Designing a nanobody against a bacterial HTH cro/C1-type domain-containing protein

The target is a bacterial HTH cro/C1-type domain-containing protein, possibly just one domain of it.

Target sequence: MKSLPNIHPGEVLLEEFIVPLGISQNALARATGVPPRRINEIVLGKRSVTADTAVRLAAALGTSERFWLGLQADYDLEEAHRALGPAVDRIARIAA

Starting nanobody, numbered sequentially along the chain: EVQLVESGGGLVQPGGSLRLSCTTSTSIFDFNAVGWYRQAPGKQRELVASIFNRVYTLYADSMKGRFTISRDNARNTVFLEMNNLTTEDTAVYYCNARRYRRGGKAERYWGQGTQVTVSS

Predicted starting complex, target first:
Amino acid sequence: MKSLPNIHPGEVLLEEFIVPLGISQNALARATGVPPRRINEIVLGKRSVTADTAVRLAAALGTSERFWLGLQADYDLEEAHRALGPAVDRIARIAA
Amino acid sequence: EVQLVESGGGLVQPGGSLRLSCTTSTSIFDFNAVGWYRQAPGKQRELVASIFNRVYTLYADSMKGRFTISRDNARNTVFLEMNNLTTEDTAVYYCNARRYRRGGKAERYWGQGTQVTVSS
């Protein structure tokens, strides 16, 4: 139970909002004023939550805007760490 | 096996305060989110508050300003501080922890529930 997969904010959107509210992705797209493809791609983890989307989701779902951006930032940082792997350890600290 | 143990429920007068605790049997860092739901008689279970990625809090609109969620990582414990309680806050309060799965249904773990009763 210790290893956590890197979870895209779209998983949180689906599991904590869309499913429990009993709404469709299309209904959320209409409520937020975005194309349905944007919601679908976020849910599938194929599209980042931008600031524009975070503002719209926060308004529609009653979250803070930083809730969505924070989740996205953590996702992106973990993806970057996974991609860099040991290479990050070879980056020398710039001498003070 | 993951077990969640709630405590701190009870009877309180309107306007009063109560602090709920939930201790996880495994490390609290094993979960993407830990938080609280409640279910009043005849109503559906609803979110009260949750912490995601250890720091990002989410509150139901009706609880903002009255309820505070926090965690003590060293003790694997999450707290719900409830202030200015009303009879409408009477419910069974459940601790919940979630481990999300990429492309799959989230693993959800529930405590037994603790009764909070607000009555004059």

All structures and effects described here are computed predictions, not verified by measurement.

Design 1. In the binder's CDR1, D30 rests against the target's M1. Which label fits D to S at position 30: beneficial, detrimental, or neutral? Result: Neutral, the prediction says. Serine only grazes the target's M1 and L4, so the aspartate's contact probably contributes little. The starting design remains the incumbent, the best so far.

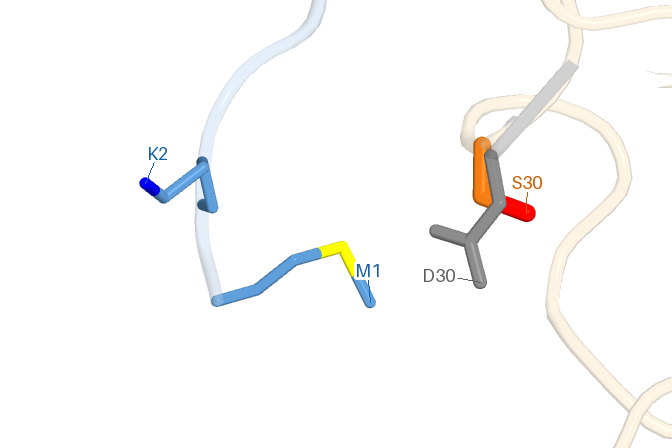
D to S at position 30 near the target's M1 and K2, with the old side chain in gray, the new one in orange and target residues in blue. Here and below, any dashes link polar atoms that lie close in one sampled model; a bond that most other predictions lack is treated as absent in the text.

Design 2. The binder's K105, in CDR3, just brushes the target's E15. What does K to H at position 105 do to binding? Result: Nothing notable; predicted binding holds steady. H105 makes a backbone hydrogen bond to the target's E15, and the binder's G104 makes one to the target's E11. These bring no evident advantage, and the incumbent stays.

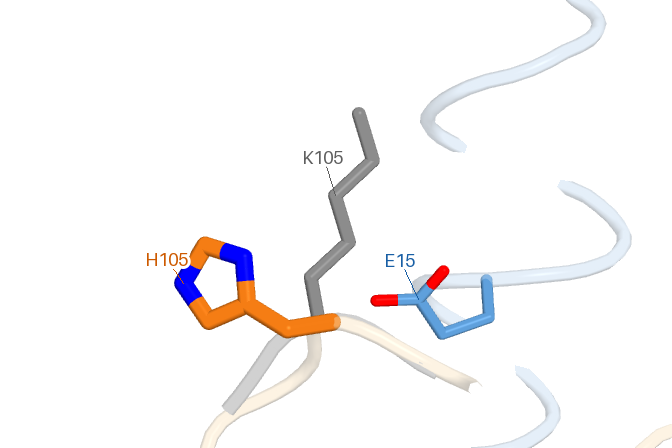
K to H at position 105, beside the target's E15.

Design 3. R99, in the binder's CDR3, packs against the target's L4. Does the variant with R to K at position 99 lose affinity? Result: No, predicted affinity is preserved. Lysine also lies against L4, presumably because both side chains offer a long hydrocarbon stem. The incumbent keeps arginine.

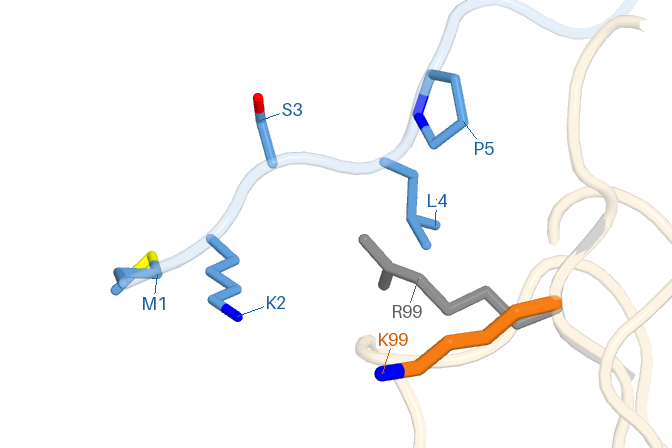
R to K at position 99, with target residues M1 through P5.

Design 4. The binder's N32, in CDR1, also touches the target's L4. Might you tell me whether N to L at position 32 makes a weaker binder? Result: Yes, a weaker one is predicted. Leucine meets the target's I7 instead, while the binder's Y37 loses its hydrogen bond to the target's E16 and R98 stops packing there. A purely hydrophobic side chain may sit poorly here and disturb its neighbors. The mutation is dropped.

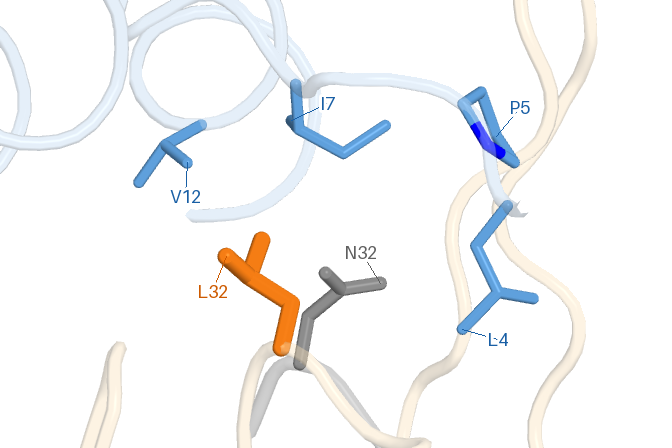
N to L at position 32, among the target's L4, P5, I7 and V12.

Design 5. Y56, in the binder's CDR2, lies against the target's helical residues F67, G70 and D74, hydrogen bonding to D74 and the G70 backbone. Does Y to W at position 56 help or hurt? Result: It is predicted to help. Tryptophan gives up the G70 hydrogen bond but keeps the one to D74, and packs on F67, G70 and L71. The binder's N32 also gains contact with the target's I7. Glycine leaves room on a helix surface, which the broader ring probably covers better. This design becomes the incumbent.

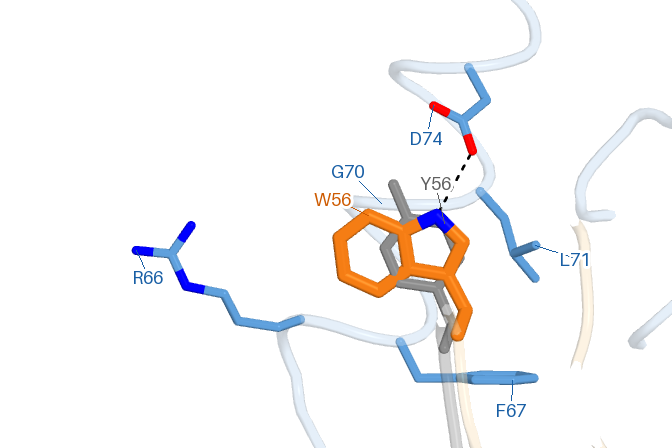
Y to W at position 56, with the target's R66, F67, G70, L71 and D74.

Design 6. In this incumbent, K105 in CDR3 has no lasting contact with the target. Can you tell me whether K to R at position 105 improves or worsens binding? Result: Neither; the prediction looks neutral. Arginine forms a salt bridge with the target's E15, but a charge pair at the rim, likely exposed to water, may be worth little. K105 stays.

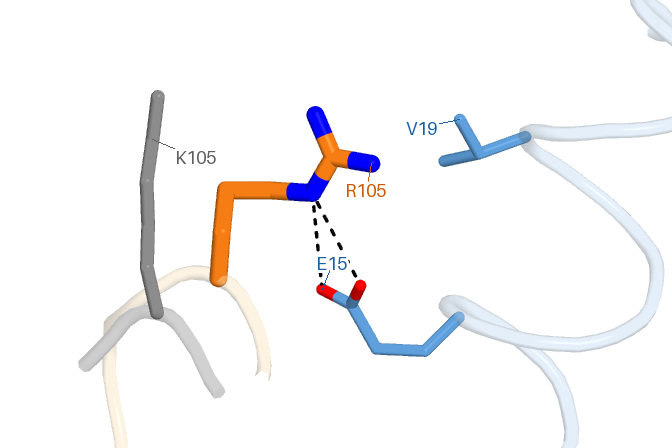
K to R at position 105, near the target's E15 and V19.

Design 7. The binder's F29, in CDR1, makes only glancing contact with the target's L4. Is F to Y at position 29 beneficial, detrimental, or neutral? Result: Neutral, as modelled. Tyrosine is just as peripheral, and its hydroxyl finds no target partner. The binder's N32 slips off the target's I7 at no apparent cost. The incumbent is unchanged.

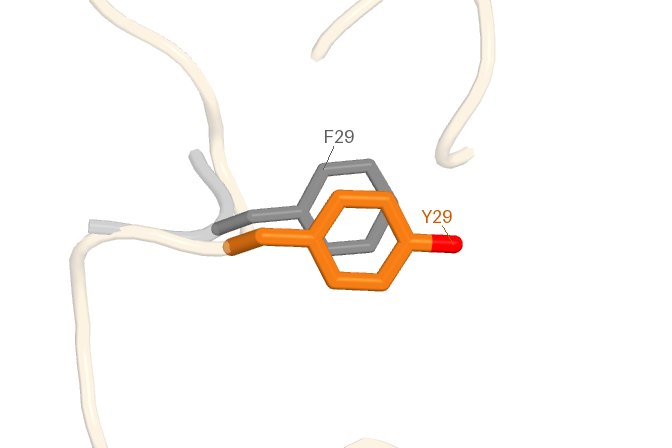
F to Y at position 29, with no target residue close enough to draw.

Design 8. R98, in the binder's CDR3, packs against the target's helical E16 and forms a salt bridge with it. What does R to S at position 98 do to binding? Result: It greatly weakens predicted binding. Serine hydrogen bonds to E16 but cannot balance its charge. Although the binder's A106 gains contact with the target's E15, its N32, N53 and W56 lose contacts with the target's L4, D74 and F67, respectively. The charge pair appears to anchor the wider interface, and the incumbent stands.

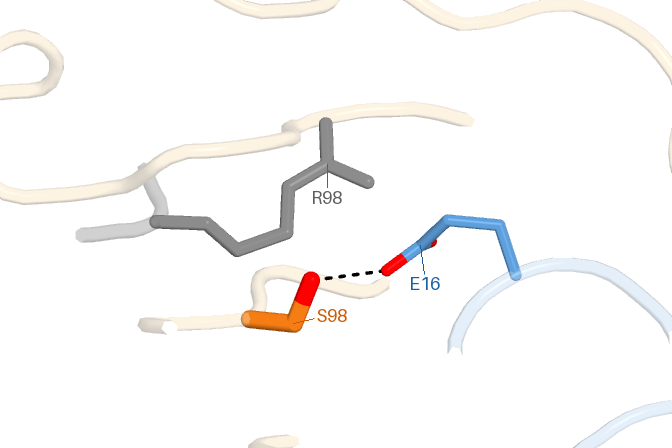
R to S at position 98, facing the target's E16.

Design 9. I28, in the binder's CDR1, makes no persistent target contact. Does the variant with I to L at position 28 lose affinity? Result: No, computed affinity is about the same. Leucine is likewise out of contact, so this exchange of similar side chains probably leaves the interface alone. It is not carried forward.

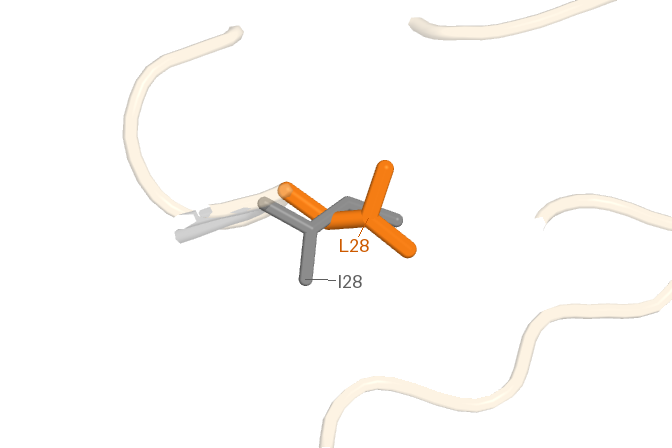
I to L at position 28, with no target residue near enough to show.

Design 10. The binder's R108, in CDR3, forms salt bridges with the target's E15 and E16. I wonder, does R to Y at position 108 make this a weaker binder? Result: Yes, it is expected to be weaker. Tyrosine offers a hydrogen bond to E16, but the salt bridges are gone. These adjacent acidic residues seem to need a positive partner here, and the incumbent keeps R108.

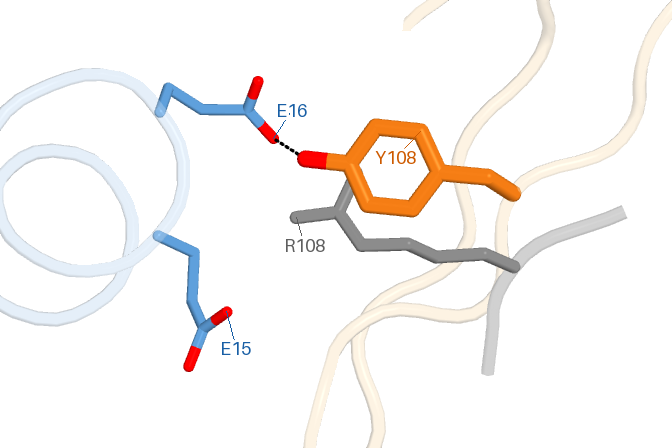
R to Y at position 108, opposite the target's E15 and E16.

Design 11. N53, in the binder's CDR2, hydrogen bonds to the target's D74. Does N to I at position 53 help or hurt? Result: It hurts badly in the prediction. Isoleucine packs on the target's I7, L71 and D74, and the binder's A106 gains contact with the target's E15. However, the binder's W56 and R98 stop packing on the target's F67 and E16, respectively. Crowding a carboxylate with hydrocarbon while removing its hydrogen bond partner probably costs more than the new packing returns. N53 stays.

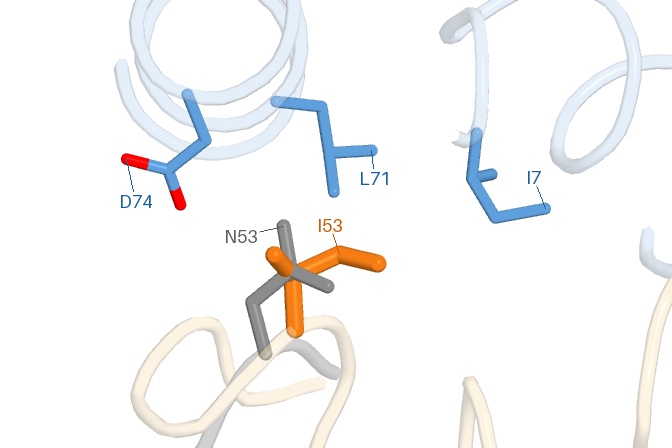
N to I at position 53, with the target's I7, L71 and D74.

Design 12. The binder's F52, in CDR2, sits against the target's V12, E16 and F67. Can you say whether F to Y at position 52 improves or worsens binding? Result: It worsens predicted binding. Tyrosine touches the same residues, but the binder's N32 loses the target's I7, and R98 no longer packs on E16. In this setting, making room for the hydroxyl may unsettle nearby side chains. The incumbent holds.

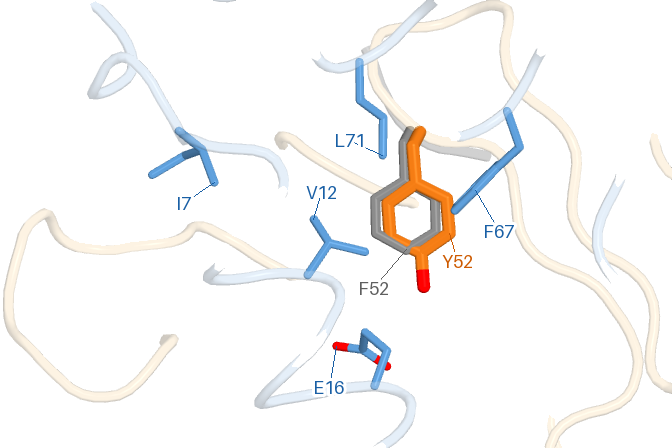
F to Y at position 52, among the target's I7, V12, E16, F67 and L71.

Design 13. The binder's R98 still supplies packing and a salt bridge to the target's E16. Would you label R to K at position 98 beneficial, detrimental, or neutral? Result: Beneficial, by prediction. Lysine keeps both interactions, so the contacts alone do not explain the gain. Unlike serine it retains the charge, and its smaller tip may fit more easily than arginine's. The new incumbent carries W56 and K98.

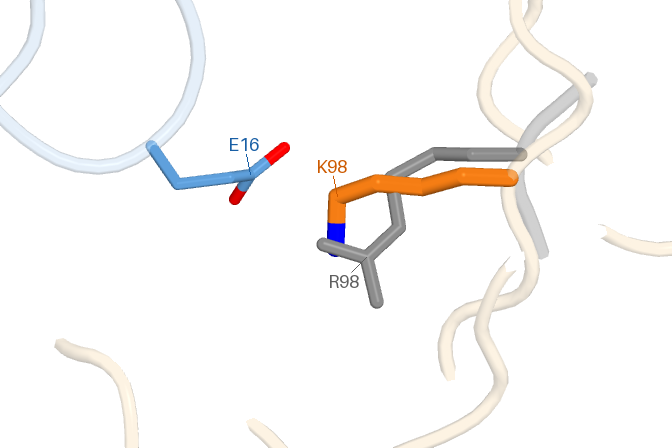
R to K at position 98, next to the target's E16.

Design 14. Y100, in the binder's CDR3, lies against the target's I7, E11 and E15 and hydrogen bonds to E16. What does Y to H at position 100 do to binding? Result: It weakens modelled binding. Histidine packs on the target's P5 and I7 and hydrogen bonds to E11, leaving E15 and E16. The binder's W56 picks up the target's L71, but R99 and R108 lose hydrogen bonds to the backbone of the target's S3 and E15, respectively. The smaller, more polar ring probably fills this site less well, and is not kept.

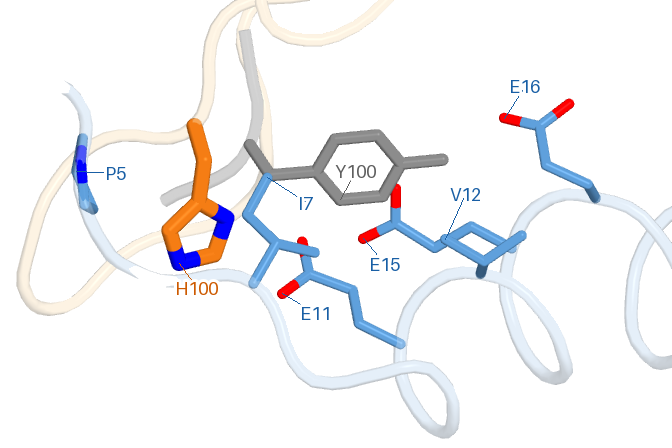
Y to H at position 100, with the target's P5, I7, E11, V12, E15 and E16.

Design 15. The incumbent's N32, in CDR1, rests on the target's I7. Does the variant with N to D at position 32 lose affinity? Result: Yes, a loss is predicted. Aspartate still touches I7, but the binder's R99 and R108 again lose their hydrogen bonds to the target's backbone. Since the shape hardly changes, the likely cause is negative charge beside a hydrophobic residue on an acidic target surface. The incumbent stays.

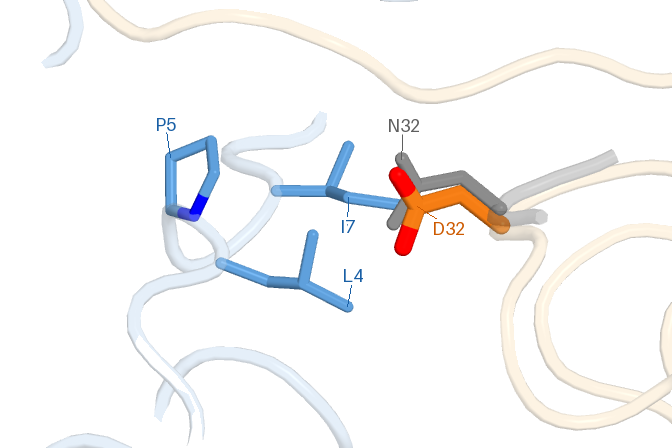
N to D at position 32, near the target's L4, P5 and I7.

Design 16. The binder again starts with N32 against the target's I7. Might you tell me whether N to H at position 32 makes a weaker binder? Result: Not weaker; it is predicted to be stronger. Histidine packs along the target's L4, P5 and I7 and hydrogen bonds to the P5 backbone, while the binder's R102 gains a hydrogen bond to the target's N6 backbone. The ring seems to combine packing with a hydrogen bond donor, which leucine and aspartate side chains lack. H32 joins W56 and K98 in the new incumbent.

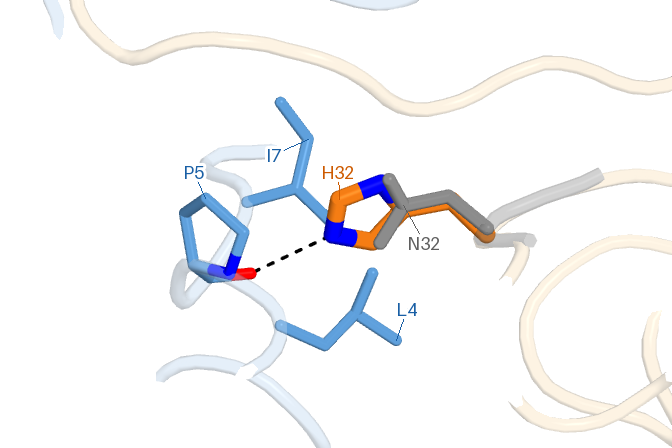
N to H at position 32, alongside the target's L4, P5 and I7.

Design 17. With H32 and K98 now in place, the binder's F52 still contacts the target's V12, E16 and F67. Does F to Y at position 52 help or hurt here? Result: Neither, the prediction says. Tyrosine keeps V12 and F67 and trades E16 for the target's L71. The same mutation was unfavorable in design 12, so the changed neighbors may accommodate the hydroxyl better. The incumbent retains F52.

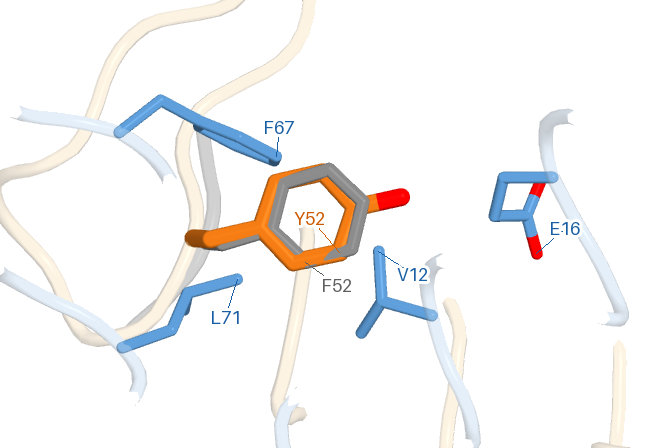
F to Y at position 52, with the target's V12, E16, F67 and L71.

Design 18. The binder's Y100 now packs against the target's I7, V12 and E16 and hydrogen bonds to E16. Can you tell me whether Y to F at position 100 improves or worsens binding? Result: Neither; predicted binding is much the same. Phenylalanine covers those residues plus the target's E11 and E15. The E16 hydrogen bond goes, as does the one from the binder's R102 to the target's N6. Set beside histidine, this suggests that the hydrophobic ring matters more than the hydroxyl. The incumbent stays.

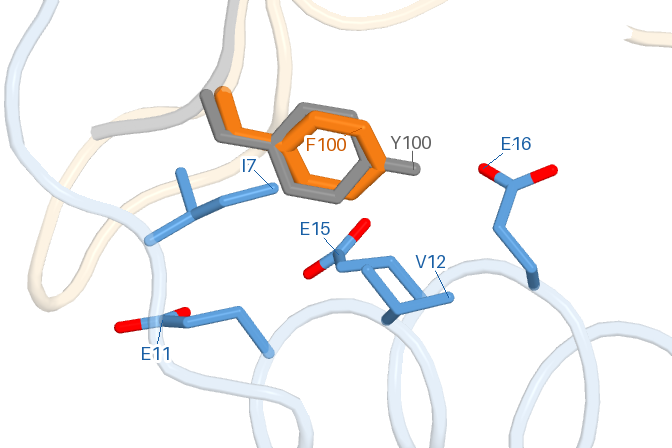
Y to F at position 100, among the target's I7, E11, V12, E15 and E16.

The best overall is design 16, with N to H at position 32, Y to W at position 56 and R to K at position 98. It is predicted to bind far better than the starting nanobody, and its interface is modelled with confidence.

Final sequence: EVQLVESGGGLVQPGGSLRLSCTTSTSIFDFHAVGWYRQAPGKQRELVASIFNRVWTLYADSMKGRFTISRDNARNTVFLEMNNLTTEDTAVYYCNAKRYRRGGKAERYWGQGTQVTVSS

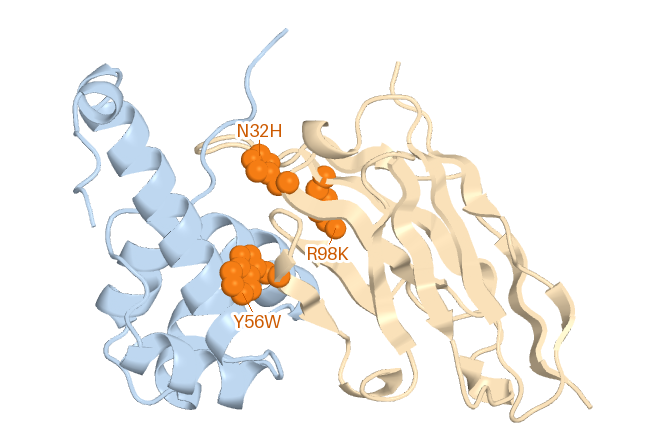
The whole final complex, with the target in pale blue, the binder in pale orange and the side chains that differ from the start as orange spheres.

What does this target want from a binder? The predictions favor positive charge facing its E15 and E16, with lysine ahead of arginine at binder position 98 and arginine at 108. Around its D74, they favor a hydrogen bond partner such as asparagine at binder position 53, and tryptophan at 56, which hydrogen bonds to D74 while covering the target's R66 and G70 in the final model.

The hydrophobic patch formed by the target's I7, V12 and F67 suits aromatic rings: phenylalanine at binder position 52, and tyrosine or phenylalanine at 100. The binder's L58, never varied, adds packing on the target's F17, T63 and F67. Along the target's N-terminal loop, the predictions favor histidine at binder position 32, which both packs and bonds to the backbone.

They disfavor the neutral replacements tried at binder positions 98 and 108, isoleucine at 53, leucine or aspartate at 32, and histidine at 100. Tyrosine at 52 is tolerated at best, and the mutations tried at 28, 29, 30, 99 and 105 make little predicted difference.